# Nanobody design review: BPSL0067 family protein

The target is a BPSL0067 family protein from Neptunomonas phycophila.

Target sequence: MSDGHFVYTKVKSLEGKPKVFGGQCAGLVQWYTKVGKADTWREGIQVRGNASEIVSGTAVATFENGVYPNRSHGNHAALYISQDSQGIWVMDQWTSKPSISKRKMLFRGKNSDGSFVDPSNNGDALSVIIHE

Starting nanobody (VHH), numbered sequentially rather than by an antibody scheme: QVQLVESGGGLVQAGGSLRLSCAASGRTISDSPSGWFRQAPGKEREFVAAILGSEGSTYYADSVKGRFTISRDNAKNTVYLQMNSLKPEDTAVYYCAAIKYDDDSDYDPGDEYWGQGTQVTVSS

This is the structural model for those sequences.
């Protein structure tokens, strides 16, 4: 509320539950939080290095030029759990994943052209979802 | 507490239509996602349609686009699924689902709710 973040505080209870909203990654955050349509999402603070500003359950995504890309791959959305020096723990789903489950997205840096390496599997690429 | 009560299922011939209703009692669900899922025998539960938040945006599985329409009547706290041009492949138990957010806060430790399901059988 105070920072415009969208949070599902029971995020850890989702481990092992059946996928929701068609099973695509964005559907998890759209079902459990008030993030709304992906074309309304804007890039908030980057997750890496900002753990004190980001509570467990916060909806996060990958962004390009401050917006969520409208394409079939190379993007991701998830619920934040925690981070350490190696990566970010998230709760997520996707179409071929068996169920909702947590995973650690390692920090993988950027390509030489400044784009993130494999953004959907790269903790460096995650920022908080906000609205304008 | 919220209860979801589905109605409108039944037996229909291919090409026919049915309208499913999902009446919510207790707190309003107009500010949160709600929708329909289905499960055919021997298959996993699959997404059918959803209507999001107060803006009312709608989403459909590819298999039902153009044939099914989700809508919501906030005054009746009810979500509908109009199913047209039904096919035998649409035969399934249809479940209404919603998430309730407490107190309309920006973050909400709310609960997920599911109806008991209503059978839809489409004969050839």
């Amino acid at each position: 509320m105070s920072d415009g973040h969208f949070v599902y505080t029971k995020v850890k209870s989702l481990e092992g539950k059946p996928k929701v909203f068609g099973g695509q990654c964005a559907g998890l955050v759209q079902w459990y939080t008030k993030v709304g349509k992906a074309d309304t999402w804007r890039e908030g603070i980057q997750v890496r290095g900002n753990a004190s500003e980001i509570v467990s359950g916060t909806a996060v995504a990958t962004f390009e030029n401050g917006v969520y890309p409208n394409r079939s791959h190379g993007n991701h959305a998830a619920l934040y759990i925690s981070q350490d020096s190696q990566g970010i723990w998230v709760m997520d789903q996707w179409t071929s994943k068996p169920s909702i489950s947590k995973r650690k997205m390692l920090f993988r840096g950027k390509n030489s052209d400044g784009s993130f390496v494999d953004p959907s599997n790269n903790g460096d690429a995650l920022s908080v979802i906000i609205h304008e | 507490q919220v209860q979801l009560v589905e109605s409108g299922g039944g037996l229909v011939q291919a090409g026919g239509s049915l309208r499913l209703s999902c009446a919510a009692s207790g707190r309003t669900i107009s500010d949160s996602p709600s929708g329909w899922f289905r499960q055919a025998p021997g298959k996993e539960r699959e997404f059918v349609a959803a209507i999001l938040g107060s803006e009312g945006s709608t989403y459909y599985a590819d298999s039902v686009k153009g044939r099914f329409t989700i809508s919501r009547d906030n005054a009746k706290n009810t979500v509908y699924l109009q199913m047209n041009s039904l096919k035998p492949e649409d035969t399934a138990v249809y479940y209404c689902a919603a998430i309730k957010y407490d107190d309309d806060s920006d973050y909400d430790p709310g609960d997920e709710y599911w109806g008991q399901g209503t059978q839809v059988t489409v004969s050839s």

All structures and outcomes here are computed, not measured in an experiment.

## 1. P109->D

The CDR3 replacement P109->D is favored by the calculation and becomes the parent. Proline only grazes target T9 and K10, whereas aspartate hydrogen-bonds to both the side chain and backbone of T9. Neighboring binder D108 gains hydrogen bonds to the target backbone at V7 and K34, suggesting that removing the rigid proline also helps the loop settle.

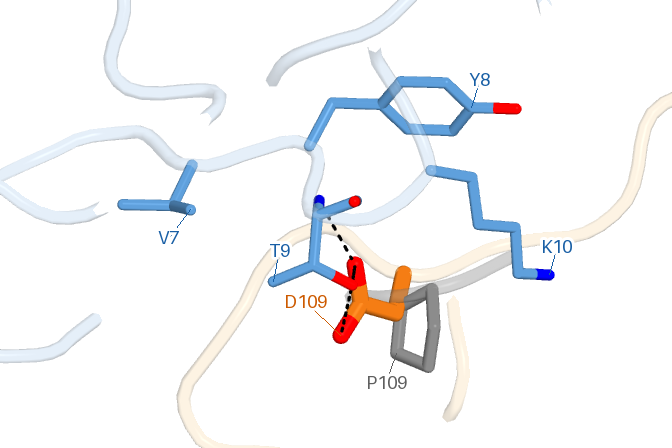
P109->D, with the old side chain in gray, the new one in orange and target V7, Y8, T9 and K10 in blue. Throughout, dashed lines are the polar contacts of just the one model drawn; the description keeps to bonds found in a majority of the models.

## 2. K100->D/D108->S

This candidate, K100->D/D108->S, comes out about level with the parent and is not kept. Binder position 100 has no stable target contact in either form. S108 keeps the backbone pairing with target V7 and extends it to T9, but gives up T33 and K34, while binder D109 loses its hold on T9. These gains and losses may cancel.

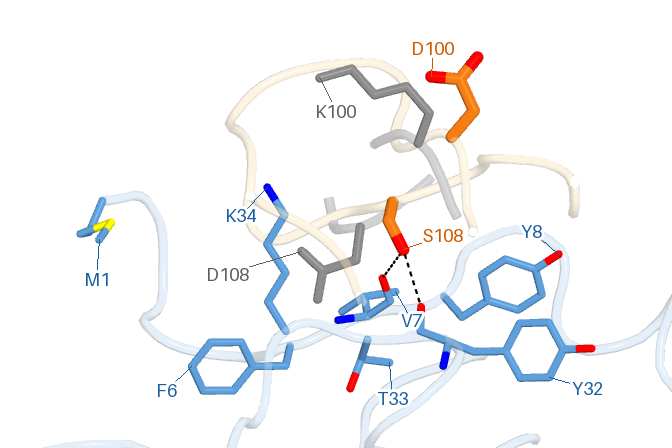
K100->D/D108->S, shown with target F6, V7, T33 and K34.

## 3. Y107->I

Y107->I comes out behind in the prediction, so the parent stays. The CDR3 tyrosine lies against target S2, V7 and T9, while isoleucine reaches only V7. A broad ring probably covers this patch better than a short, branched side chain.

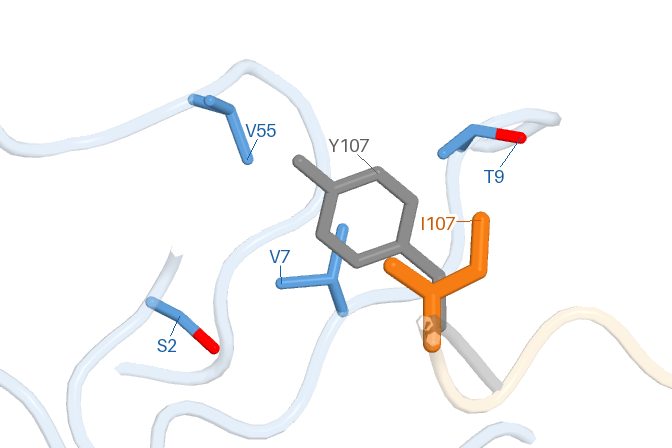
Y107->I beside target S2, V7, T9 and V55.

## 4. L52->V/Y107->R

The calculation disfavors L52->V/Y107->R, and both replacements are dropped. In CDR2, the shorter valine retains target F21 but loses Q30. R107 keeps target V7 and forms a salt bridge with D3, yet leaves S2 and T9. Binder D108 also loses its hydrogen bonds to target V7 and K34. The new charge pair apparently cannot cover these losses, though neither replacement can be blamed alone.

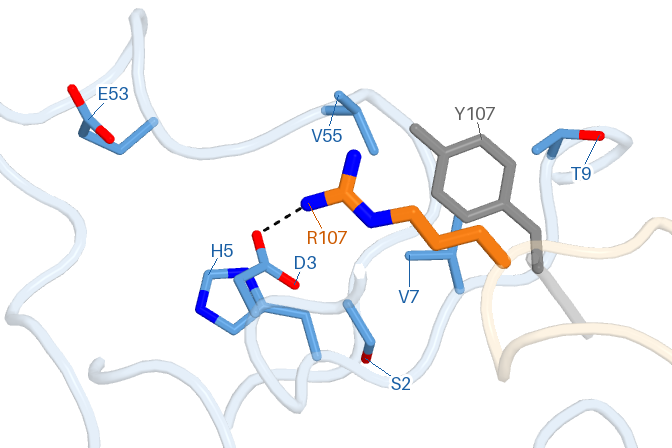
Y107->R with target S2, D3, V7 and T9.

## 5. D108->G

D108->G is computed to be unfavorable and is set aside. Glycine pairs with the target backbone at V7 and T9 but lacks the aspartate's contacts with T33 and K34. Binder Y107 and D109 each lose an interaction with target T9 as well. Having no side chain here may leave the loop too flexible to position its neighbors.

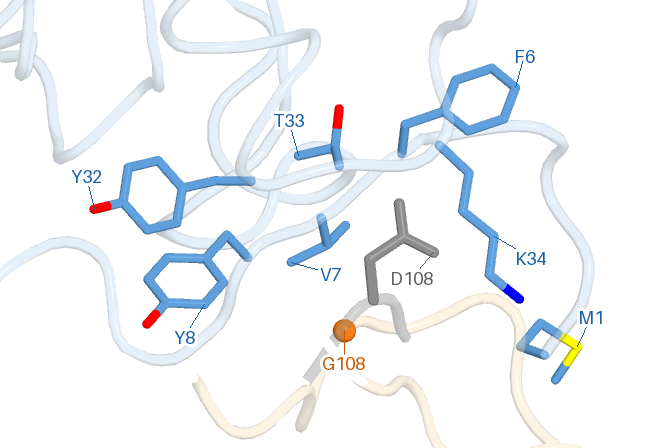
D108->G near target F6, V7, T33 and K34.

## 6. L52->F/Y101->F

With L52->F/Y101->F, the candidate comes out ahead in the prediction and becomes the parent. F52 keeps the leucine's contacts with target F21 and Q30 and extends to G36 and K37. In CDR3, F101 still rests on target T33 and K34, although the tyrosine's hydrogen bond to the T33 backbone is gone. The wider reach of F52 is a plausible source of the gain, but the two replacements are not tested separately.

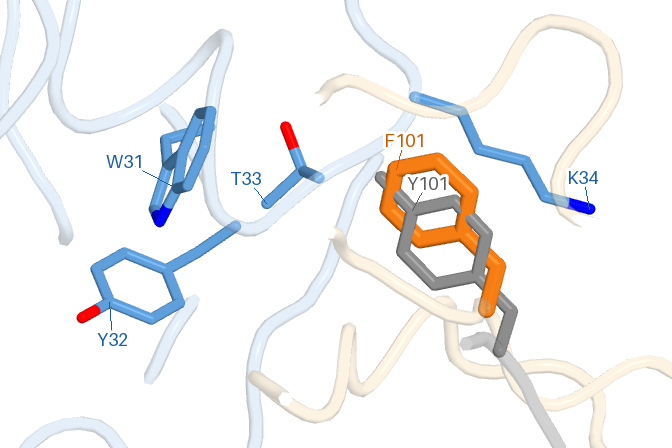
Y101->F alongside target W31, Y32, T33 and K34.

## 7. Y59->K/Y107->E

Y59->K/Y107->E is strongly disfavored by the calculation, leaving the parent in place. In CDR2, K59 preserves the contact with target F21 and adds a hydrogen bond to its backbone. E107 makes no lasting contact where tyrosine covers target V7, T9 and V55, and binder D108 loses its backbone pairing with V7. Position 107 is the likelier cause, consistent with candidate 3, although K59 may contribute.

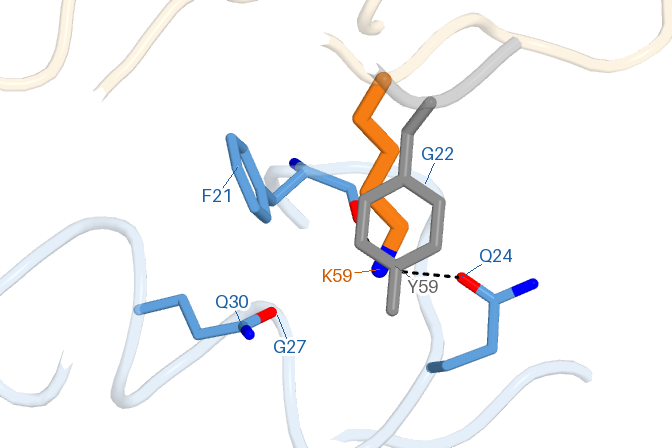
Y59->K with target F21, G22 and Q30.

## 8. D108->Q

The prediction puts D108->Q behind the parent, and it is not retained. Glutamine still touches target F6 and K34, but loses the T33 contact and the hydrogen bonds to the V7 and K34 backbones. Its longer side chain may fit poorly where the loop runs close to the target strand.

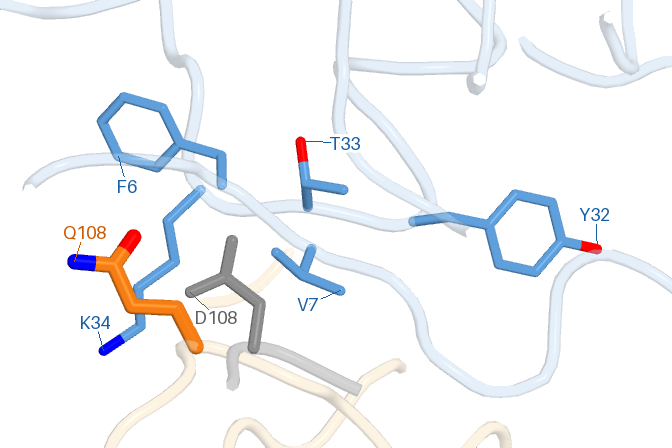
D108->Q beside target F6, V7, T33 and K34.

## 9. G35->Q/I99->R

G35->Q/I99->R is computed to be favorable, and both replacements pass into the parent. In CDR1, glycine hardly reaches target W31, whereas glutamine lies against F21 and W31 and hydrogen-bonds to the F21 backbone. In CDR3, isoleucine touches only target W31, while arginine contacts W31 and Y32 and hydrogen-bonds to both backbones. Each new side chain offers a nonpolar stem for the rings and a polar tip for the backbone, so this candidate alone cannot assign the credit.

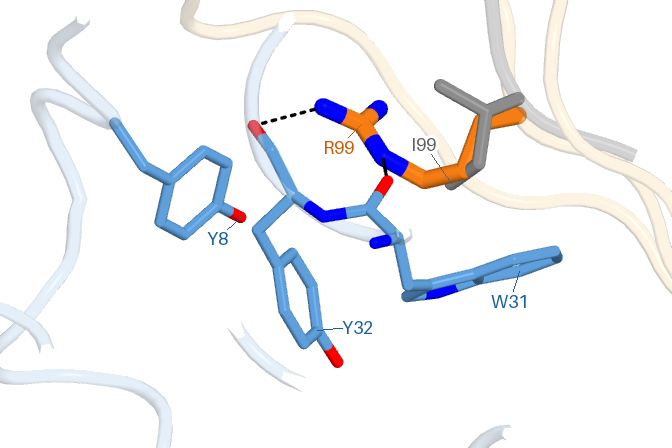
I99->R with target Y8, W31 and Y32.

## 10. R99->D/D108->V

R99->D/D108->V falls far behind in the prediction and is discarded. The candidate cannot be placed reliably on the target, so its contacts offer no explanation. Aspartate might be poorly accommodated beside target W31 and Y32, and valine might disturb the loop's backbone pairing with V7 and T9, but both ideas are conjecture.

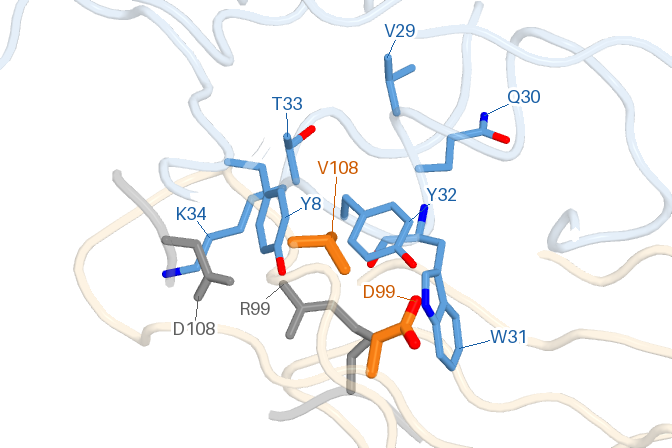
R99->D/D108->V laid onto the parent's pose, with target Y8, W31, Y32, T33 and K34.

## 11. Q35->G/D106->G

The calculation strongly disfavors Q35->G/D106->G, and the parent stands. Returning binder position 35 to glycine removes the hydrogen bond and packing with target F21 and nearly all contact with W31. In CDR3, G106 keeps the backbone pairing with target V7 but loses F6. The missing glutamine probably matters most, though a looser CDR3 could add to the cost.

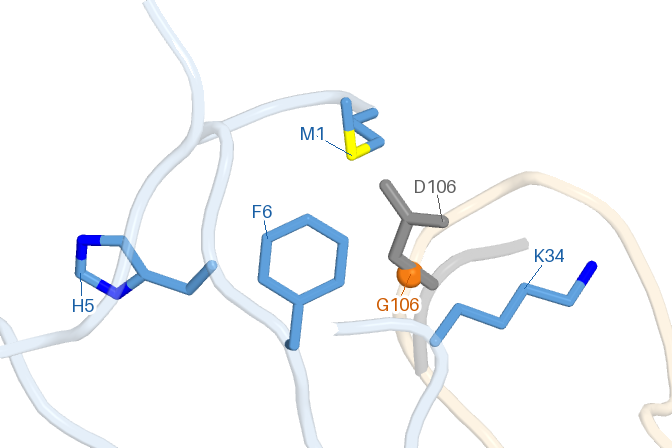
D106->G near target M1, H5, F6 and K34.

## 12. D102->N

D102->N leaves the prediction essentially unchanged and is not adopted. Both CDR3 residues hydrogen-bond to target K34 through their own backbone, which may explain why the side-chain charge matters little.

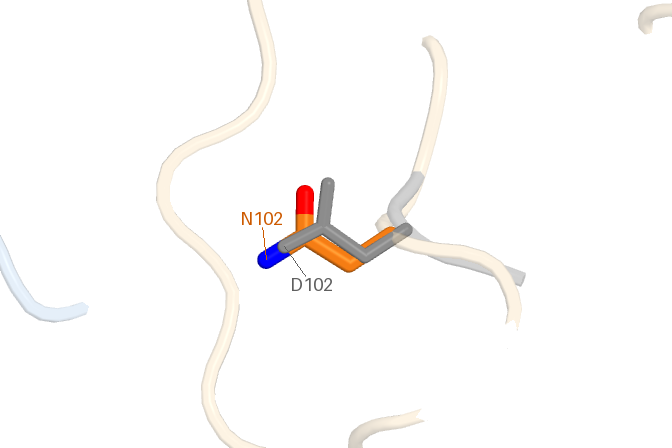
D102->N, with no target residue close enough to be drawn.

## 13. D106->W

D106->W is computed to be about neutral, so aspartate stays. Tryptophan exchanges contacts with target F6 and V7 for one with M1. Binder D102 and S105 lose their hydrogen bonds to target K34 while binder D108 gains one, suggesting that the loop rearranges without net benefit.

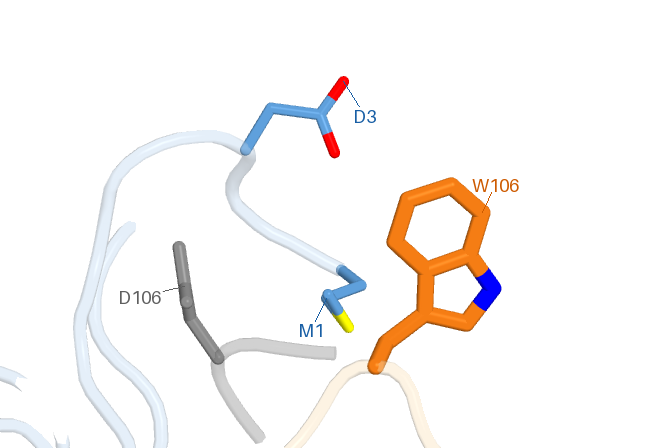
D106->W with the parent laid onto the new pose, beside target M1 and D3.

## 14. Q35->P

Q35->P comes out far behind in the prediction and is dropped. Proline touches target W31 but neither packs against F21 nor hydrogen-bonds to its backbone. Binder R45, Y59 and A97 also lose packing with target P18, Q30 and W31, respectively. This single replacement points to the value of glutamine, although proline may also distort the binder's backbone.

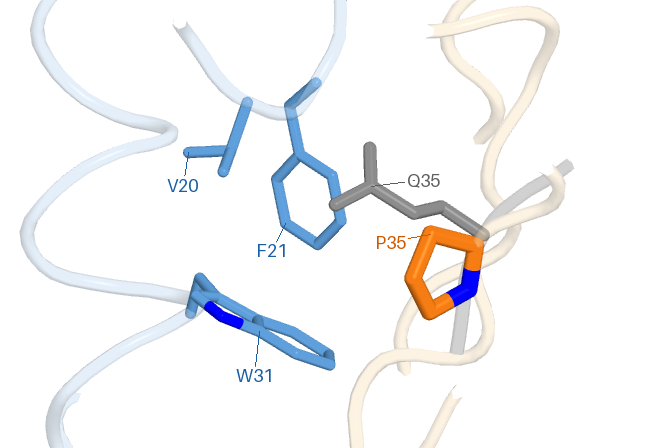
Q35->P with target V20, F21 and W31.

## 15. A50->Y/R99->S

A50->Y/R99->S is disfavored by the calculation and is not carried forward. In CDR2, tyrosine reaches only target F21, as alanine does, and may crowd binder Y59, which loses target F21 and Q30. S99 keeps packing and a hydrogen bond with target W31 but no longer reaches Y32. Either replacement could account for the decline.

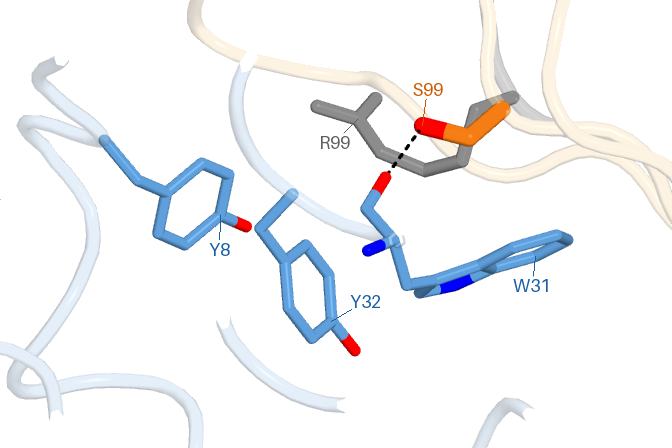
R99->S beside target Y8, W31 and Y32.

## 16. R99->I

The reversion R99->I roughly ties with the parent in the prediction, and arginine remains. Isoleucine touches target W31 without the Y32 contact or either backbone hydrogen bond, so those interactions appear dispensable. This implies that G35->Q supplies most of the gain in candidate 9.

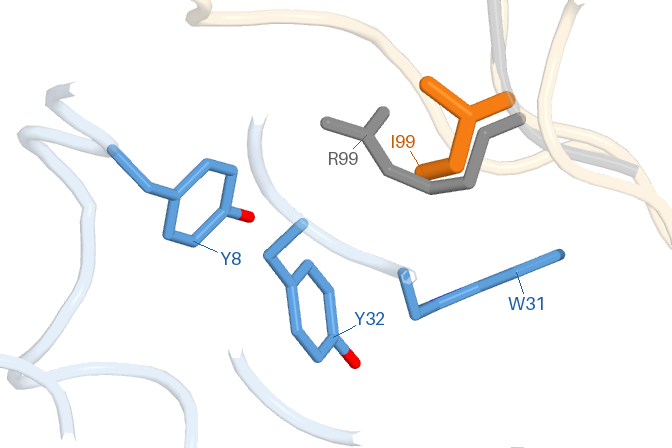
R99->I near target Y8, W31 and Y32.

## 17. D103->Q

The calculation shows no clear preference for D103->Q, and the parent is kept. The CDR3 aspartate only brushes target K34 and glutamine finds no stable partner, as expected for a position at the margin of the interface.

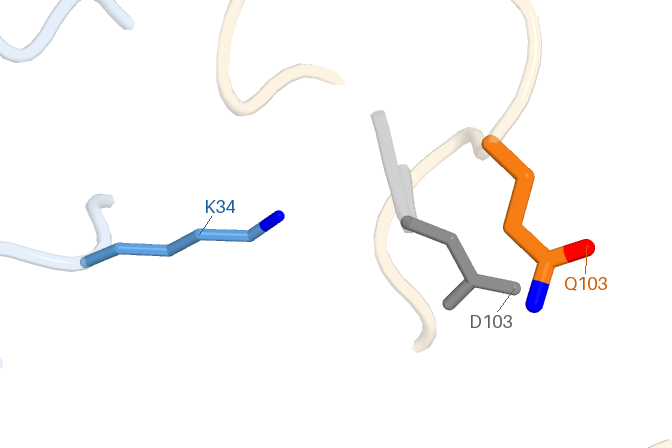
D103->Q with target K34.

## 18. Q35->L/D111->W

Q35->L/D111->W is computed to be strongly unfavorable and is set aside. Leucine still lies against target F21 and W31, but its side chain cannot hydrogen-bond to the F21 backbone. In CDR3, D111 is barely in reach of target K10, and tryptophan makes no stable contact. Packing alone thus seems insufficient at position 35, although a cost from W111 cannot be excluded.

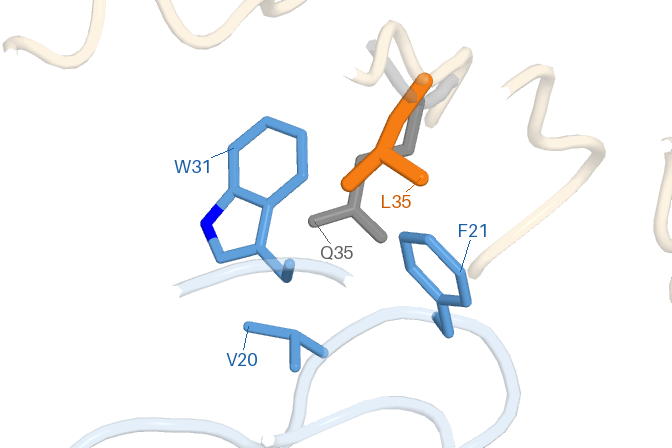
Q35->L beside target V20, F21 and W31.

## The resulting design

Candidate 9 is the best overall and comes out far ahead of the starting nanobody in the prediction. It carries G35->Q/L52->F/I99->R/Y101->F/P109->D.

Final sequence: QVQLVESGGGLVQAGGSLRLSCAASGRTISDSPSQWFRQAPGKEREFVAAIFGSEGSTYYADSVKGRFTISRDNAKNTVYLQMNSLKPEDTAVYYCAARKFDDDSDYDDGDEYWGQGTQVTVSS

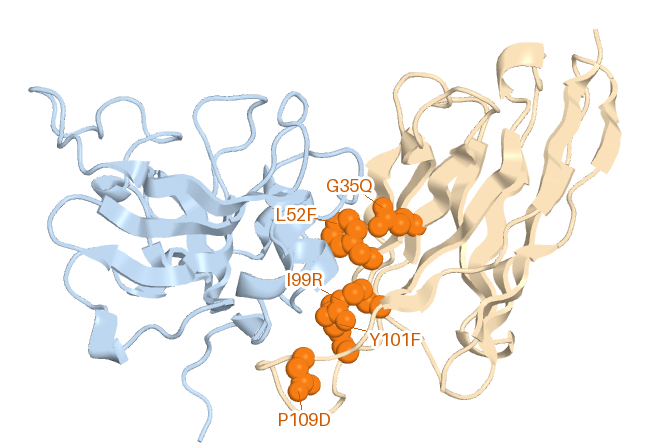
The final complex, with the target in pale blue, the binder in pale orange and the side chains that differ from the start as orange spheres.

## What this target wants from a binder

The predictions favor a binder that surrounds target F21 and W31 and also hydrogen-bonds to the F21 backbone. Glutamine at binder position 35 does both, and every candidate that removes it falls far behind. Binder P33, F47, A50, F52, Y59 and A97 complete the modelled packing around these rings. A small residue at 50 and phenylalanine at 52 appear preferable, though that evidence comes from paired replacements. Position 99 accepts arginine or isoleucine against target W31, and binder F101 covers target W31 through K34 without a hydroxyl.

The predictions also favor a CDR3 that pairs its backbone with the target around V7 and T9. Tyrosine is the preferred residue of those tried at binder position 107, and aspartate is favored over proline at 109. Position 108 appears to suit a short polar side chain, either aspartate or possibly serine. Positions 100, 102, 103 and 106 tolerate at least one alternative each without gain.

The clearest computed liabilities are proline at binder position 35, isoleucine at 107, and glycine or glutamine at 108. With less certainty, since they occur only in pairs, the calculation also argues against leucine at 35, a charge at 107, tyrosine at 50, and serine or aspartate at 99.